# Gripping a shallow sheet: a nanobody against 3-hydroxyacyl-ACP dehydratase

How does a protein hold a surface made largely of short side chains? This site on 3-hydroxyacyl-ACP dehydratase from unclassified Lentisphaerota consists of strands rich in serine, threonine and alanine, beside a loop containing proline and glycine. A binder must cover small nonpolar patches while satisfying the hydroxyls and backbone groups it takes away from water. All structures and binding effects here come from computation, with none measured.

The target sequence: MSDSFLRNALRQRLRAIAIADDRRSGSLSITFDRAFPGFDGHFAEQSIVPGLCFIQLAVILAEEIRSQPTRLAEIIRLKSLKPIQPEESVNLALTRRNGRWQAVTTTPAGETVCQLLFTVKDA

The starting nanobody: EVQLVESGGGLVQAGGSLRLSCAASGSLSSAFMVGWYRQAPGKQRVVVASITSNGYTYYSNSVKGRFTISRDNAKNTVYLQMNSLKPEDTAVYYCWLRYFGLKKYWGQGTQVTVSS

Predicted complex (target, then binder):
């Protein structure tokens, strides 16, 4: 599955998105229905959202905050804490500071799913 | 350091209503998520409701349709409107808040007791 295809599948599933007035932070919410293409392929015996989906969501939100085409430059730190299964939802919080982006993905109950520190560049 | 103070708890008959408030010392408009947990005697603390900065609301199945979470950023206050209360809603209700960092902040809790 291409990165463009995955990004489009993620965008189609966004439940909500908001960007702070100062454009230094934002959040999004998404539900991974059973038809989500990210469940296909090499994970036939495992029904969890691939970790790269949370990276792509963070880049999507960074693109919205930046209002310009954006791609991942570097992953500085990634910590995966809780798997997400089909029909589950997550919320993602993103903030920028000193040229870096910090993303925290949580369950609707506020439990941490994924922590990501990264940089982006123009696409 | 953020302080959260819950209020509005009390004793109410089954079928009644209560409105919980949670006053935050820090800016609520800057919060990523705010919500309510509850803890019944002898049980683990479980989620009741949450609302994100993008307006996405979540309710546990046990309260959906009866409880409504809201926030008033100007008053720095989160509310939980609880209608059609049942004895199983008896618990200590905790407000919590999460900014865009990793730390969660908790209130001290307010007791809700629903008599049959």
């Amino acid at each position: 599955m291409s990165d463009s295809f995955l990004r489009n599948a993620l965008r189609q599933r966004l439940r909500a998105i908001a960007i702070a007035d100062d454009r230094r932070s934002g959040s999004l919410s998404i539900t991974f229905d059973r038809a989500f293409p990210g469940f296909d392929g090499h994970f036939a015996e495992q029904s969890i959202v691939p970790g790269l989906c949370f990276i792509q969501l963070a880049v999507i939100l960074a693109e919205e905050i930046r209002s310009q085409p954006t791609r991942l430059a570097e992953i500085i730190r990634l910590k995966s804490l809780k798997p997400i299964q089909p029909e589950e939802s997550v919320n993602l919080a993103l903030t920028r500071r000193n040229g870096r982006w910090q993303a925290v993905t949580t369950t609707p109950a506020g439990e941490t799913v994924c922590q990501l520190l990264f940089t982006v560049k123009d696409a | 350091e953020v302080q959260l103070v819950e209020s509005g708890g009390g004793l109410v008959q089954a079928g009644g209503s209560l409105r919980l408030s949670c006053a935050a010392s820090g800016s609520l408009s800057s919060a990523f998520m705010v919500g309510w947990y509850r803890q019944a005697p002898g049980k683990q603390r479980v989620v009741v409701a949450s609302i994100t900065s993008n307006g996405y609301t979540y309710y546990s199945n046990s309260v959906k349709g009866r409880f409504t979470i809201s926030r008033d950023n100007a008053k720095n206050t989160v509310y939980l409107q609880m209608n059609s209360l049942k004895p199983e809603d008896t618990a200590v209700y905790y407000c919590w808040l999460r900014y865009f960092g990793l730390k969660k902040y908790w209130g001290q809790g307010t007791q809700v007791t629903v008599s049959s």

Numbering is sequential along each chain, with no antibody scheme. The binder's loops, CDR1 to CDR3, spread over the strands, and together with framework residues they surround the target's Pro108, Ala109 and Gly110. Each variant edits the working design, the best binder so far.

## 1. What do Phe100 to Arg and Lys104 to Tyr do?

This CDR3 pair is predicted to bind far worse. Originally, Phe100 covers the target's Ser25, Gly26, Ala93 and Thr95, while Lys104 grazes its Gly110. The variant cannot be placed reliably, so its contacts are unknown, and either edit could be responsible.

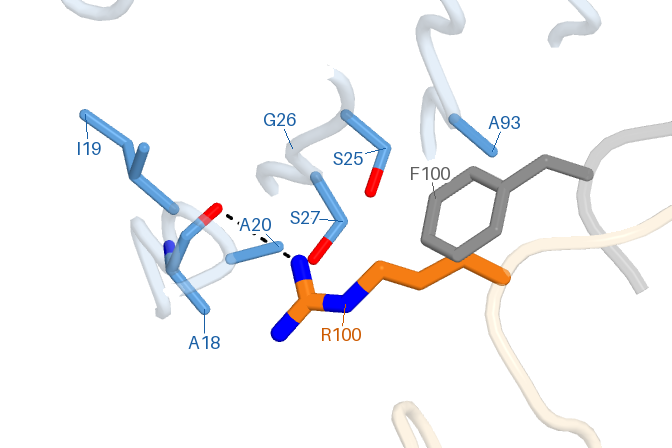
Phe100 to Arg near target Ser25, Gly26 and Ala93, with the old side chain gray, the new one orange and target residues blue. Each close-up shows one of several predicted models, with close polar atoms joined by dashes; only those that persist from model to model count as bonds in the text.

## 2. How does Asn54 to Trp fare?

It comes out behind in the prediction. In CDR2, Asn54 lies against target Ala16, Ile17 and Ala18 and hydrogen-bonds to Ser27 and Ser29. No dependable arrangement emerges with tryptophan, whose bulky ring probably cannot reproduce the small amide's bonding.

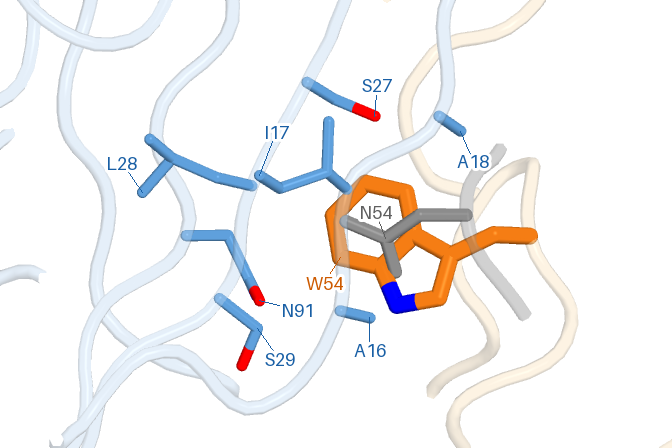
Asn54 to Trp beside target Ala16, Ser27 and Ser29.

## 3. What about Leu102 to Ser with Lys104 to Tyr?

Predicted binding is greatly reduced. Leu102 in CDR3 rests on target Val104 and Gln115, and serine would offer less nonpolar surface there. But the variant's placement is uncertain, and the tyrosine, shared with variant 1, could also explain the loss.

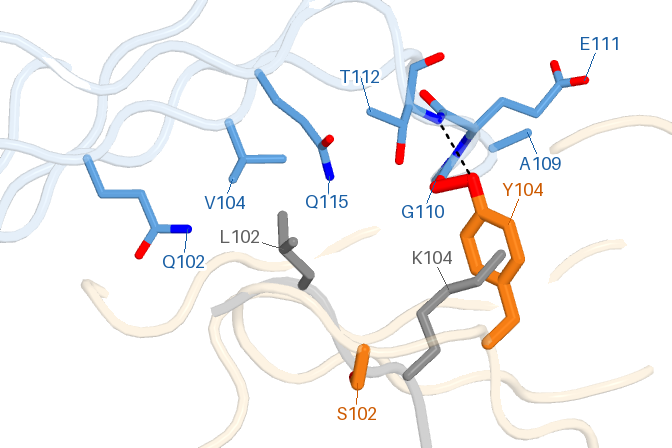
Leu102 to Ser and Lys104 to Tyr near target Val104, Gly110 and Gln115.

## 4. What follows from Tyr58 to Asp?

This CDR2 edit is predicted to be very harmful. Tyr58 sits against target Pro108, a common pairing of aromatic and proline rings. Aspartate yields no trustworthy complex, plausibly because a short, charged group replaces that broad face poorly.

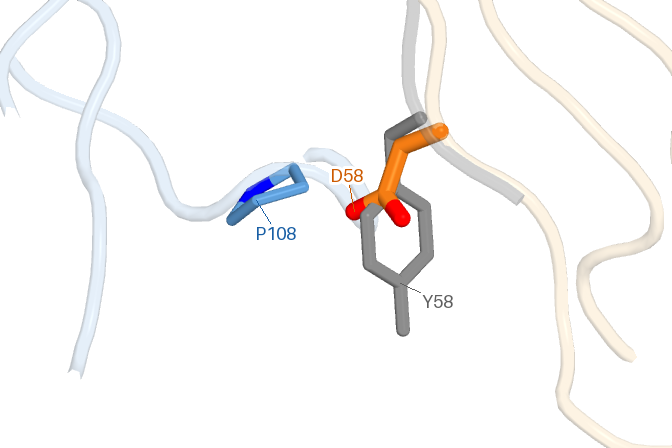
Tyr58 to Asp next to target Pro108.

## 5. What if Phe32 to Tyr accompanies Tyr58 to Asp?

The pair is expected to be a much weaker binder, and its position on the target is unresolved. Phe32 in CDR1 normally covers target Ser27, Asn91, Leu92 and Ala93. Since Asp58 alone causes a large predicted loss, we learn little about the added hydroxyl.

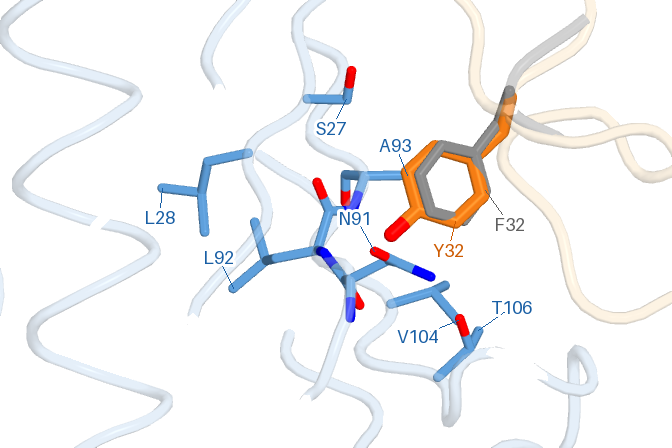
Phe32 to Tyr, laid onto the earlier design's pose, near target Asn91, Ala93 and Thr106.

## 6. How do Thr52 to Leu and Arg98 to Lys fare?

They come out far behind in the prediction. Thr52 in CDR2 touches target Asn91, and Arg98 in CDR3 hydrogen-bonds to the target's Gly110 backbone and Thr112. Leucine might crowd its site, or lysine might fail to span those partners. Without a reliable model of the complex, neither idea can be checked.

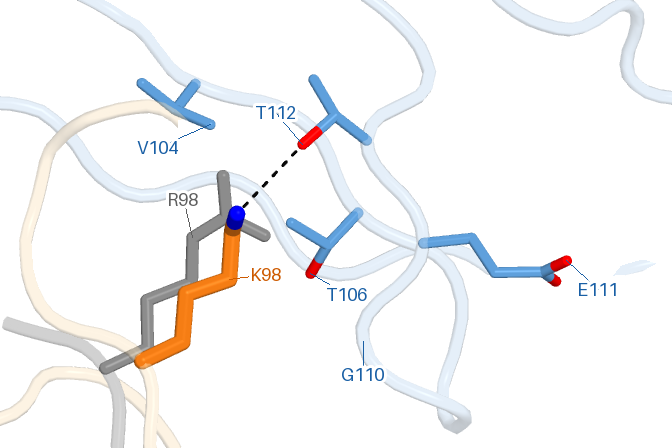
Arg98 to Lys near target Gly110 and Thr112.

## 7. What comes of Phe32 to Ser and Tyr56 to Arg?

The variant is predicted to bind worse, with no clear placement. Serine removes the ring over the target's strands. In CDR2, Tyr56 lies along target Arg15 and Ser29, so arginine could bring like charges together. Both are plausible costs.

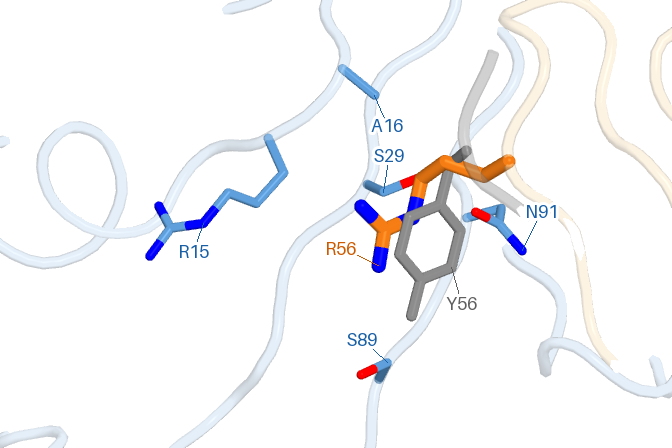
Tyr56 to Arg beside target Arg15 and Ser29.

## 8. What does Thr52 to Ile do?

Predicted binding is essentially unchanged, and the edit is not kept. Isoleucine touches target Asn91 as threonine does, suggesting that the hydroxyl is dispensable. Some contacts elsewhere drop out, including hydrogen bonds from binder Asn54 to target Ser27 and from binder Arg98 to target Gly110.

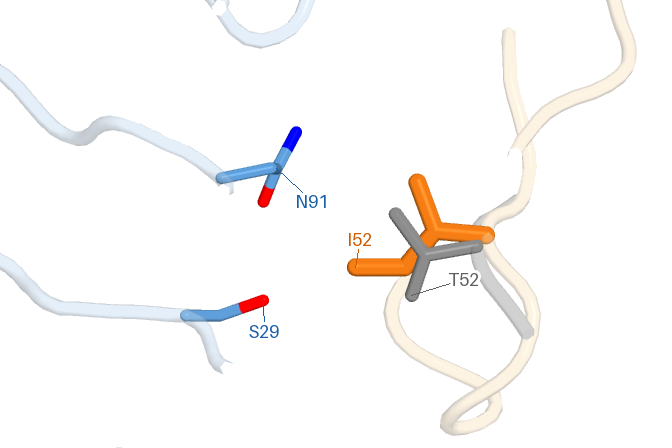
Thr52 to Ile near target Ser29 and Asn91.

## 9. And Phe100 to Gln?

It is predicted to be harmless, though no improvement, so phenylalanine stays. Glutamine gives up target Ser25 and Gly26, keeps Ala93 and hydrogen-bonds to Thr95. That bond may offset the lost coverage, along with new contacts from binder Tyr37 to target Ala109 and binder Tyr56 to target Thr31.

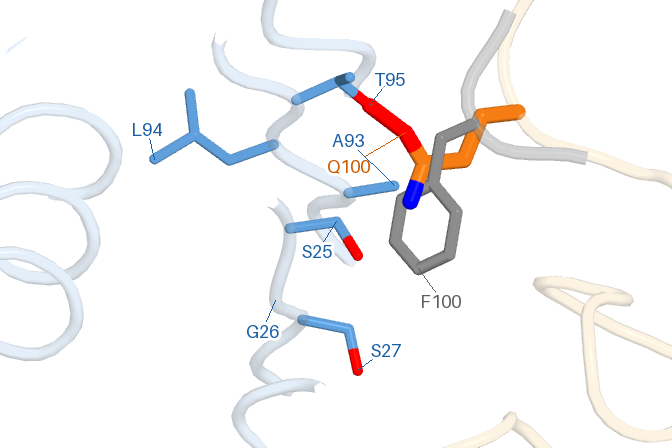
Phe100 to Gln beside target Gly26, Ala93 and Thr95.

## 10. How does Tyr58 to Glu compare?

Predicted binding is sharply reduced, and no convincing complex forms in the model. Glutamate reaches farther than aspartate, yet both acids fare badly. The likely common cause is trading a ring for a charge beside target Pro108.

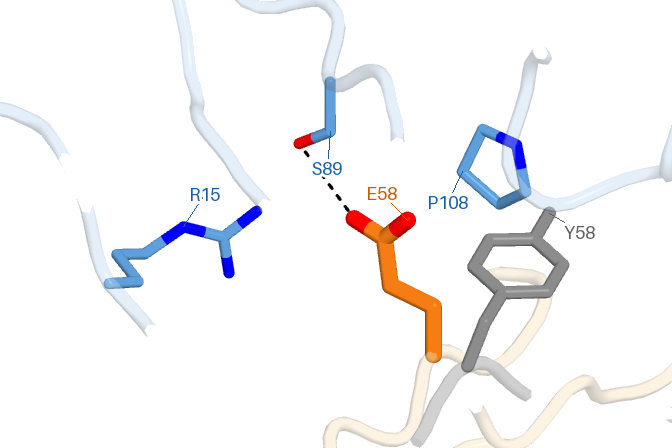
Tyr58 to Glu with target Arg15, Ser89 and Pro108.

## 11. What happens with Arg98 to Tyr and Lys104 to Arg?

This pair is predicted to bind far better and becomes the working design. The hydrogen bonds to the target's Gly110 backbone and Thr112 pass from binder position 98 to Arg104. Tyr98 only brushes target Val104, Thr106, Gly110 and Thr112, while binder Asn54 gains contact with target Leu28. Arginine may reach the loop more comfortably from its new position, but the credit belongs to the pair.

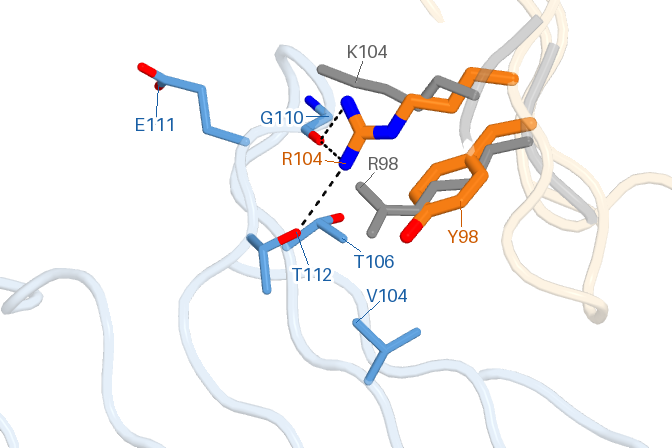
Arg98 to Tyr and Lys104 to Arg near target Thr106, Gly110 and Thr112.

## 12. What is the effect of Lys103 to Pro?

The edit is predicted to be very harmful. Lys103 in CDR3 has no steady partner on the target, and the variant cannot be positioned with confidence, so contacts do not explain this. Proline restricts the backbone and may displace the neighboring Leu102 and Arg104.

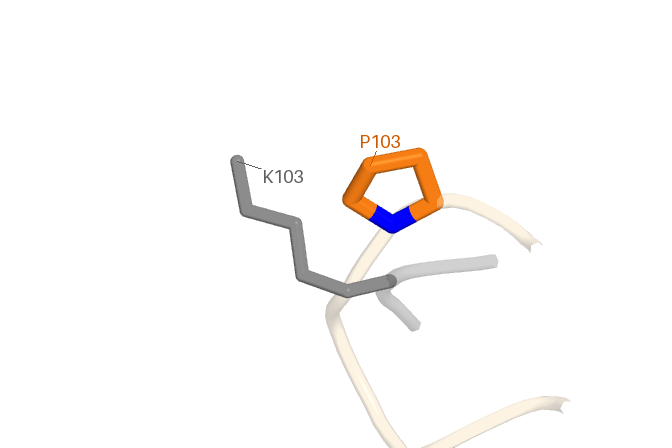
Lys103 to Pro, laid onto the earlier design's pose, with no target residue close enough to draw.

## 13. Where does Arg104 to Phe lead?

This variant is expected to be a far weaker binder. Its placement is uncertain, but a phenylalanine side chain cannot donate arginine's hydrogen bonds to target Gly110 and Thr112. The result suggests that this CDR3 position needs a polar donor.

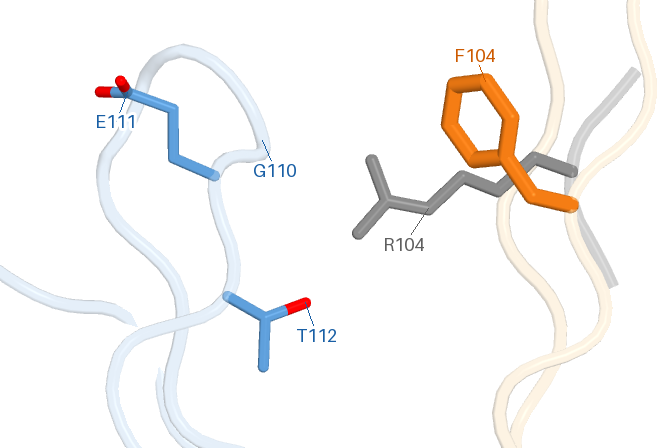
Arg104 to Phe beside target Gly110, Glu111 and Thr112.

## 14. What about Ala31 to Val with Tyr98 to Ile?

Predicted binding is improved, and both edits carry forward. Neither residue at CDR1 position 31 touches the target steadily, and Ile98 retains only a glancing contact with target Gly110. The contacts leave the gain unexplained, though these branched side chains might help shape the binder's loops.

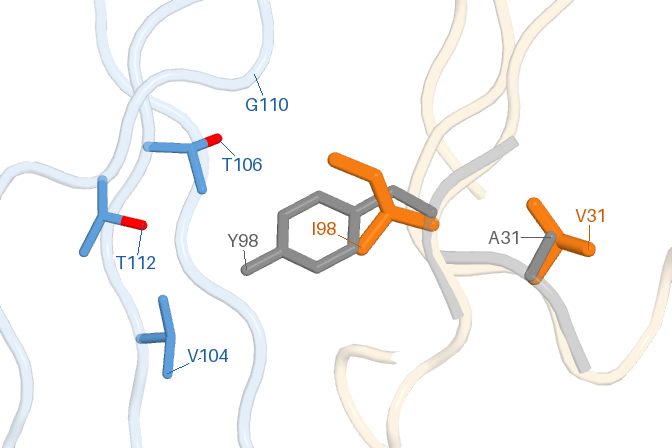
Ala31 to Val and Tyr98 to Ile, with target Val104, Thr106, Gly110 and Thr112.

## 15. How does Thr52 to Val fare?

It comes out ahead in the prediction and joins the working design. Valine keeps the contact with target Asn91, while binder Tyr56 loses a hydrogen bond to target Ser89, so contacts show no obvious gain. Swapping a hydroxyl for a methyl may make burial easier without adding bulk. That would fit the neutral result for the larger isoleucine, although it was tried in an earlier design.

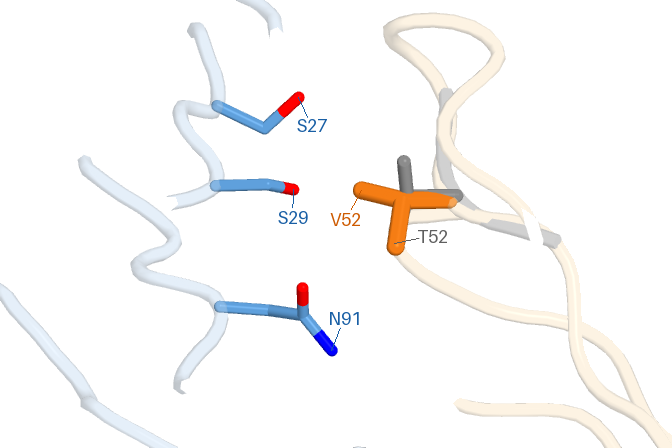
Thr52 to Val near target Ser27, Ser29 and Asn91.

## 16. What do Phe32 to Leu and Tyr56 to Phe do?

Together they are predicted to be harmful. Leu32 reaches only target Ala93, abandoning Ser27, Asn91, Leu92 and Thr106. Phe56 keeps target Arg15 and Ser29 and adds Ser89. Hydrogen bonds from binder Ser53 to target Ser27 and binder Arg104 to target Thr112 also disappear. The smaller footprint at 32 seems the likelier cause, but it is not isolated.

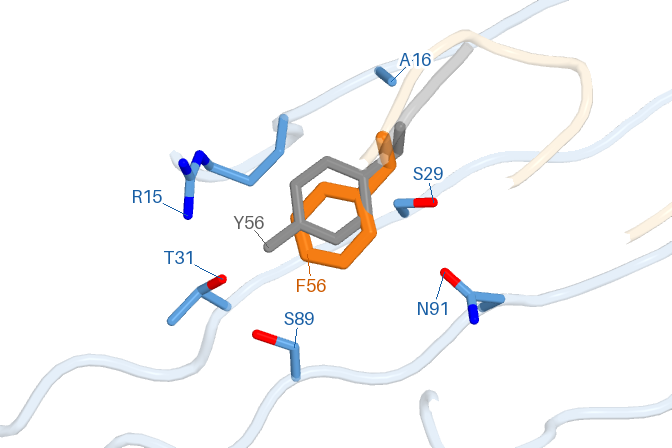
Tyr56 to Phe beside target Arg15, Ser29 and Ser89.

## 17. What comes of Ser53 to Asn and Ile98 to Lys?

Predicted binding is about unchanged, and neither edit is kept. Asn53 in CDR2 preserves the hydrogen bond to target Ser27, while position 98 shifts its contact from target Gly110 to Thr106. Binder Arg104 trades its bond to target Thr112 for one to the Ala109 backbone. Such exchanges may roughly cancel.

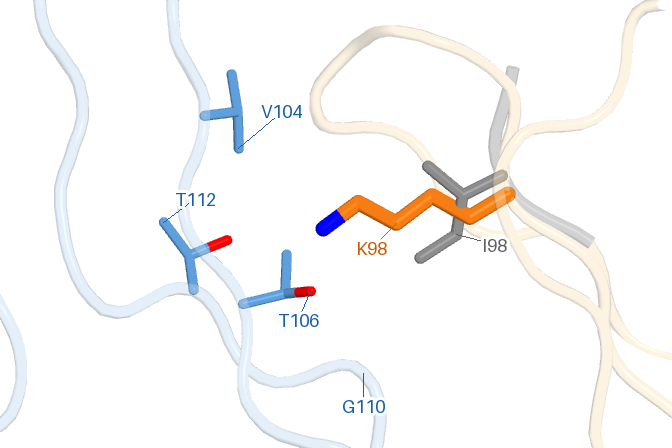
Ile98 to Lys near target Thr106 and Gly110.

## 18. How do Phe32 to Tyr and Phe100 to Leu combine?

The variant is predicted to bind worse. Tyr32 keeps most of its packing and adds hydrogen bonds to the target's Asn91 backbone and Thr106. Leu100, however, merely skims target Ser25, where phenylalanine spans Ser25, Gly26, Ser27 and Ala93. Lost coverage with no glutamine-like bond in return may be the cost, though burying tyrosine's hydroxyl could also contribute.

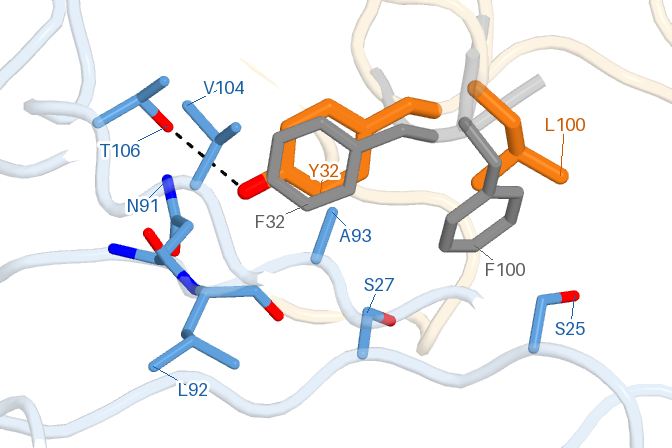
Phe32 to Tyr and Phe100 to Leu with target Ser25, Asn91, Ala93 and Thr106.

## 19. What does Tyr56 to Glu do?

It comes out far behind in the prediction, despite forming a salt bridge with target Arg15. The ring's packing against Arg15 and Ser29 is gone. Binder Met33 also slips from target Asn91 and Pro108 to Thr106, and binder Asn54 leaves target Ile17. A charge pair, which must shed water to form, apparently cannot repay those losses.

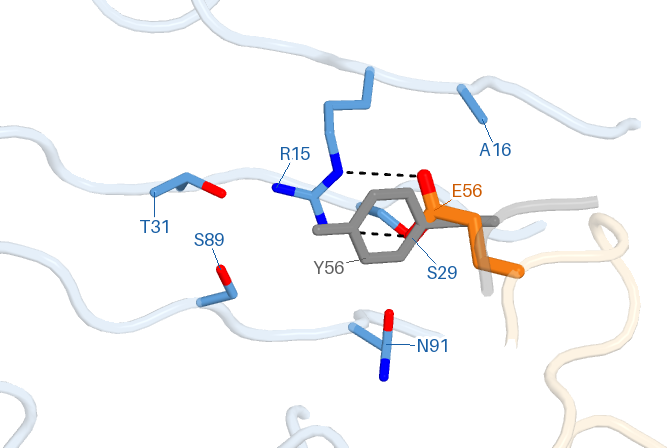
Tyr56 to Glu beside target Arg15 and Ser29.

## What this target wants

The best design is variant 15, predicted to bind far better than the start and modelled with a confident interface. It carries Ala31 to Val, Thr52 to Val, Arg98 to Ile and Lys104 to Arg.

Its sequence: EVQLVESGGGLVQAGGSLRLSCAASGSLSSVFMVGWYRQAPGKQRVVVASIVSNGYTYYSNSVKGRFTISRDNAKNTVYLQMNSLKPEDTAVYYCWLIYFGLKRYWGQGTQVTVSS

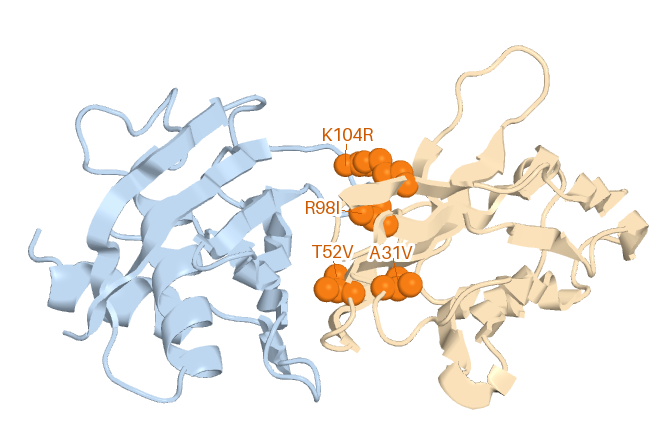
The final complex, with the target pale blue, the binder pale orange and side chains that differ from the start as orange spheres.

Over the strands, the predictions favor broad rings on the binder: Phe32 across target Asn91 to Ala93, Tyr56 along target Arg15, and Phe100 over target Gly26, where glutamine is also tolerated. Between them, they favor a compact nonpolar Val52 and small polar residues at 53 and 54 that bond to the target's serines.

At the target's loop, they favor binder Tyr58 against Pro108 and binder Arg104 donating hydrogen bonds around Gly110, with only light contact from position 98. The binder's Met33, Tyr37, Val47, Ser50 and Trp96 also line this loop, but remain untested.

The predictions argue against acids at binder positions 56 and 58, tryptophan at 54, proline at 103 and an aromatic ring at 104. On the weaker evidence of paired edits, they also discourage shrinking Phe32 or Leu102.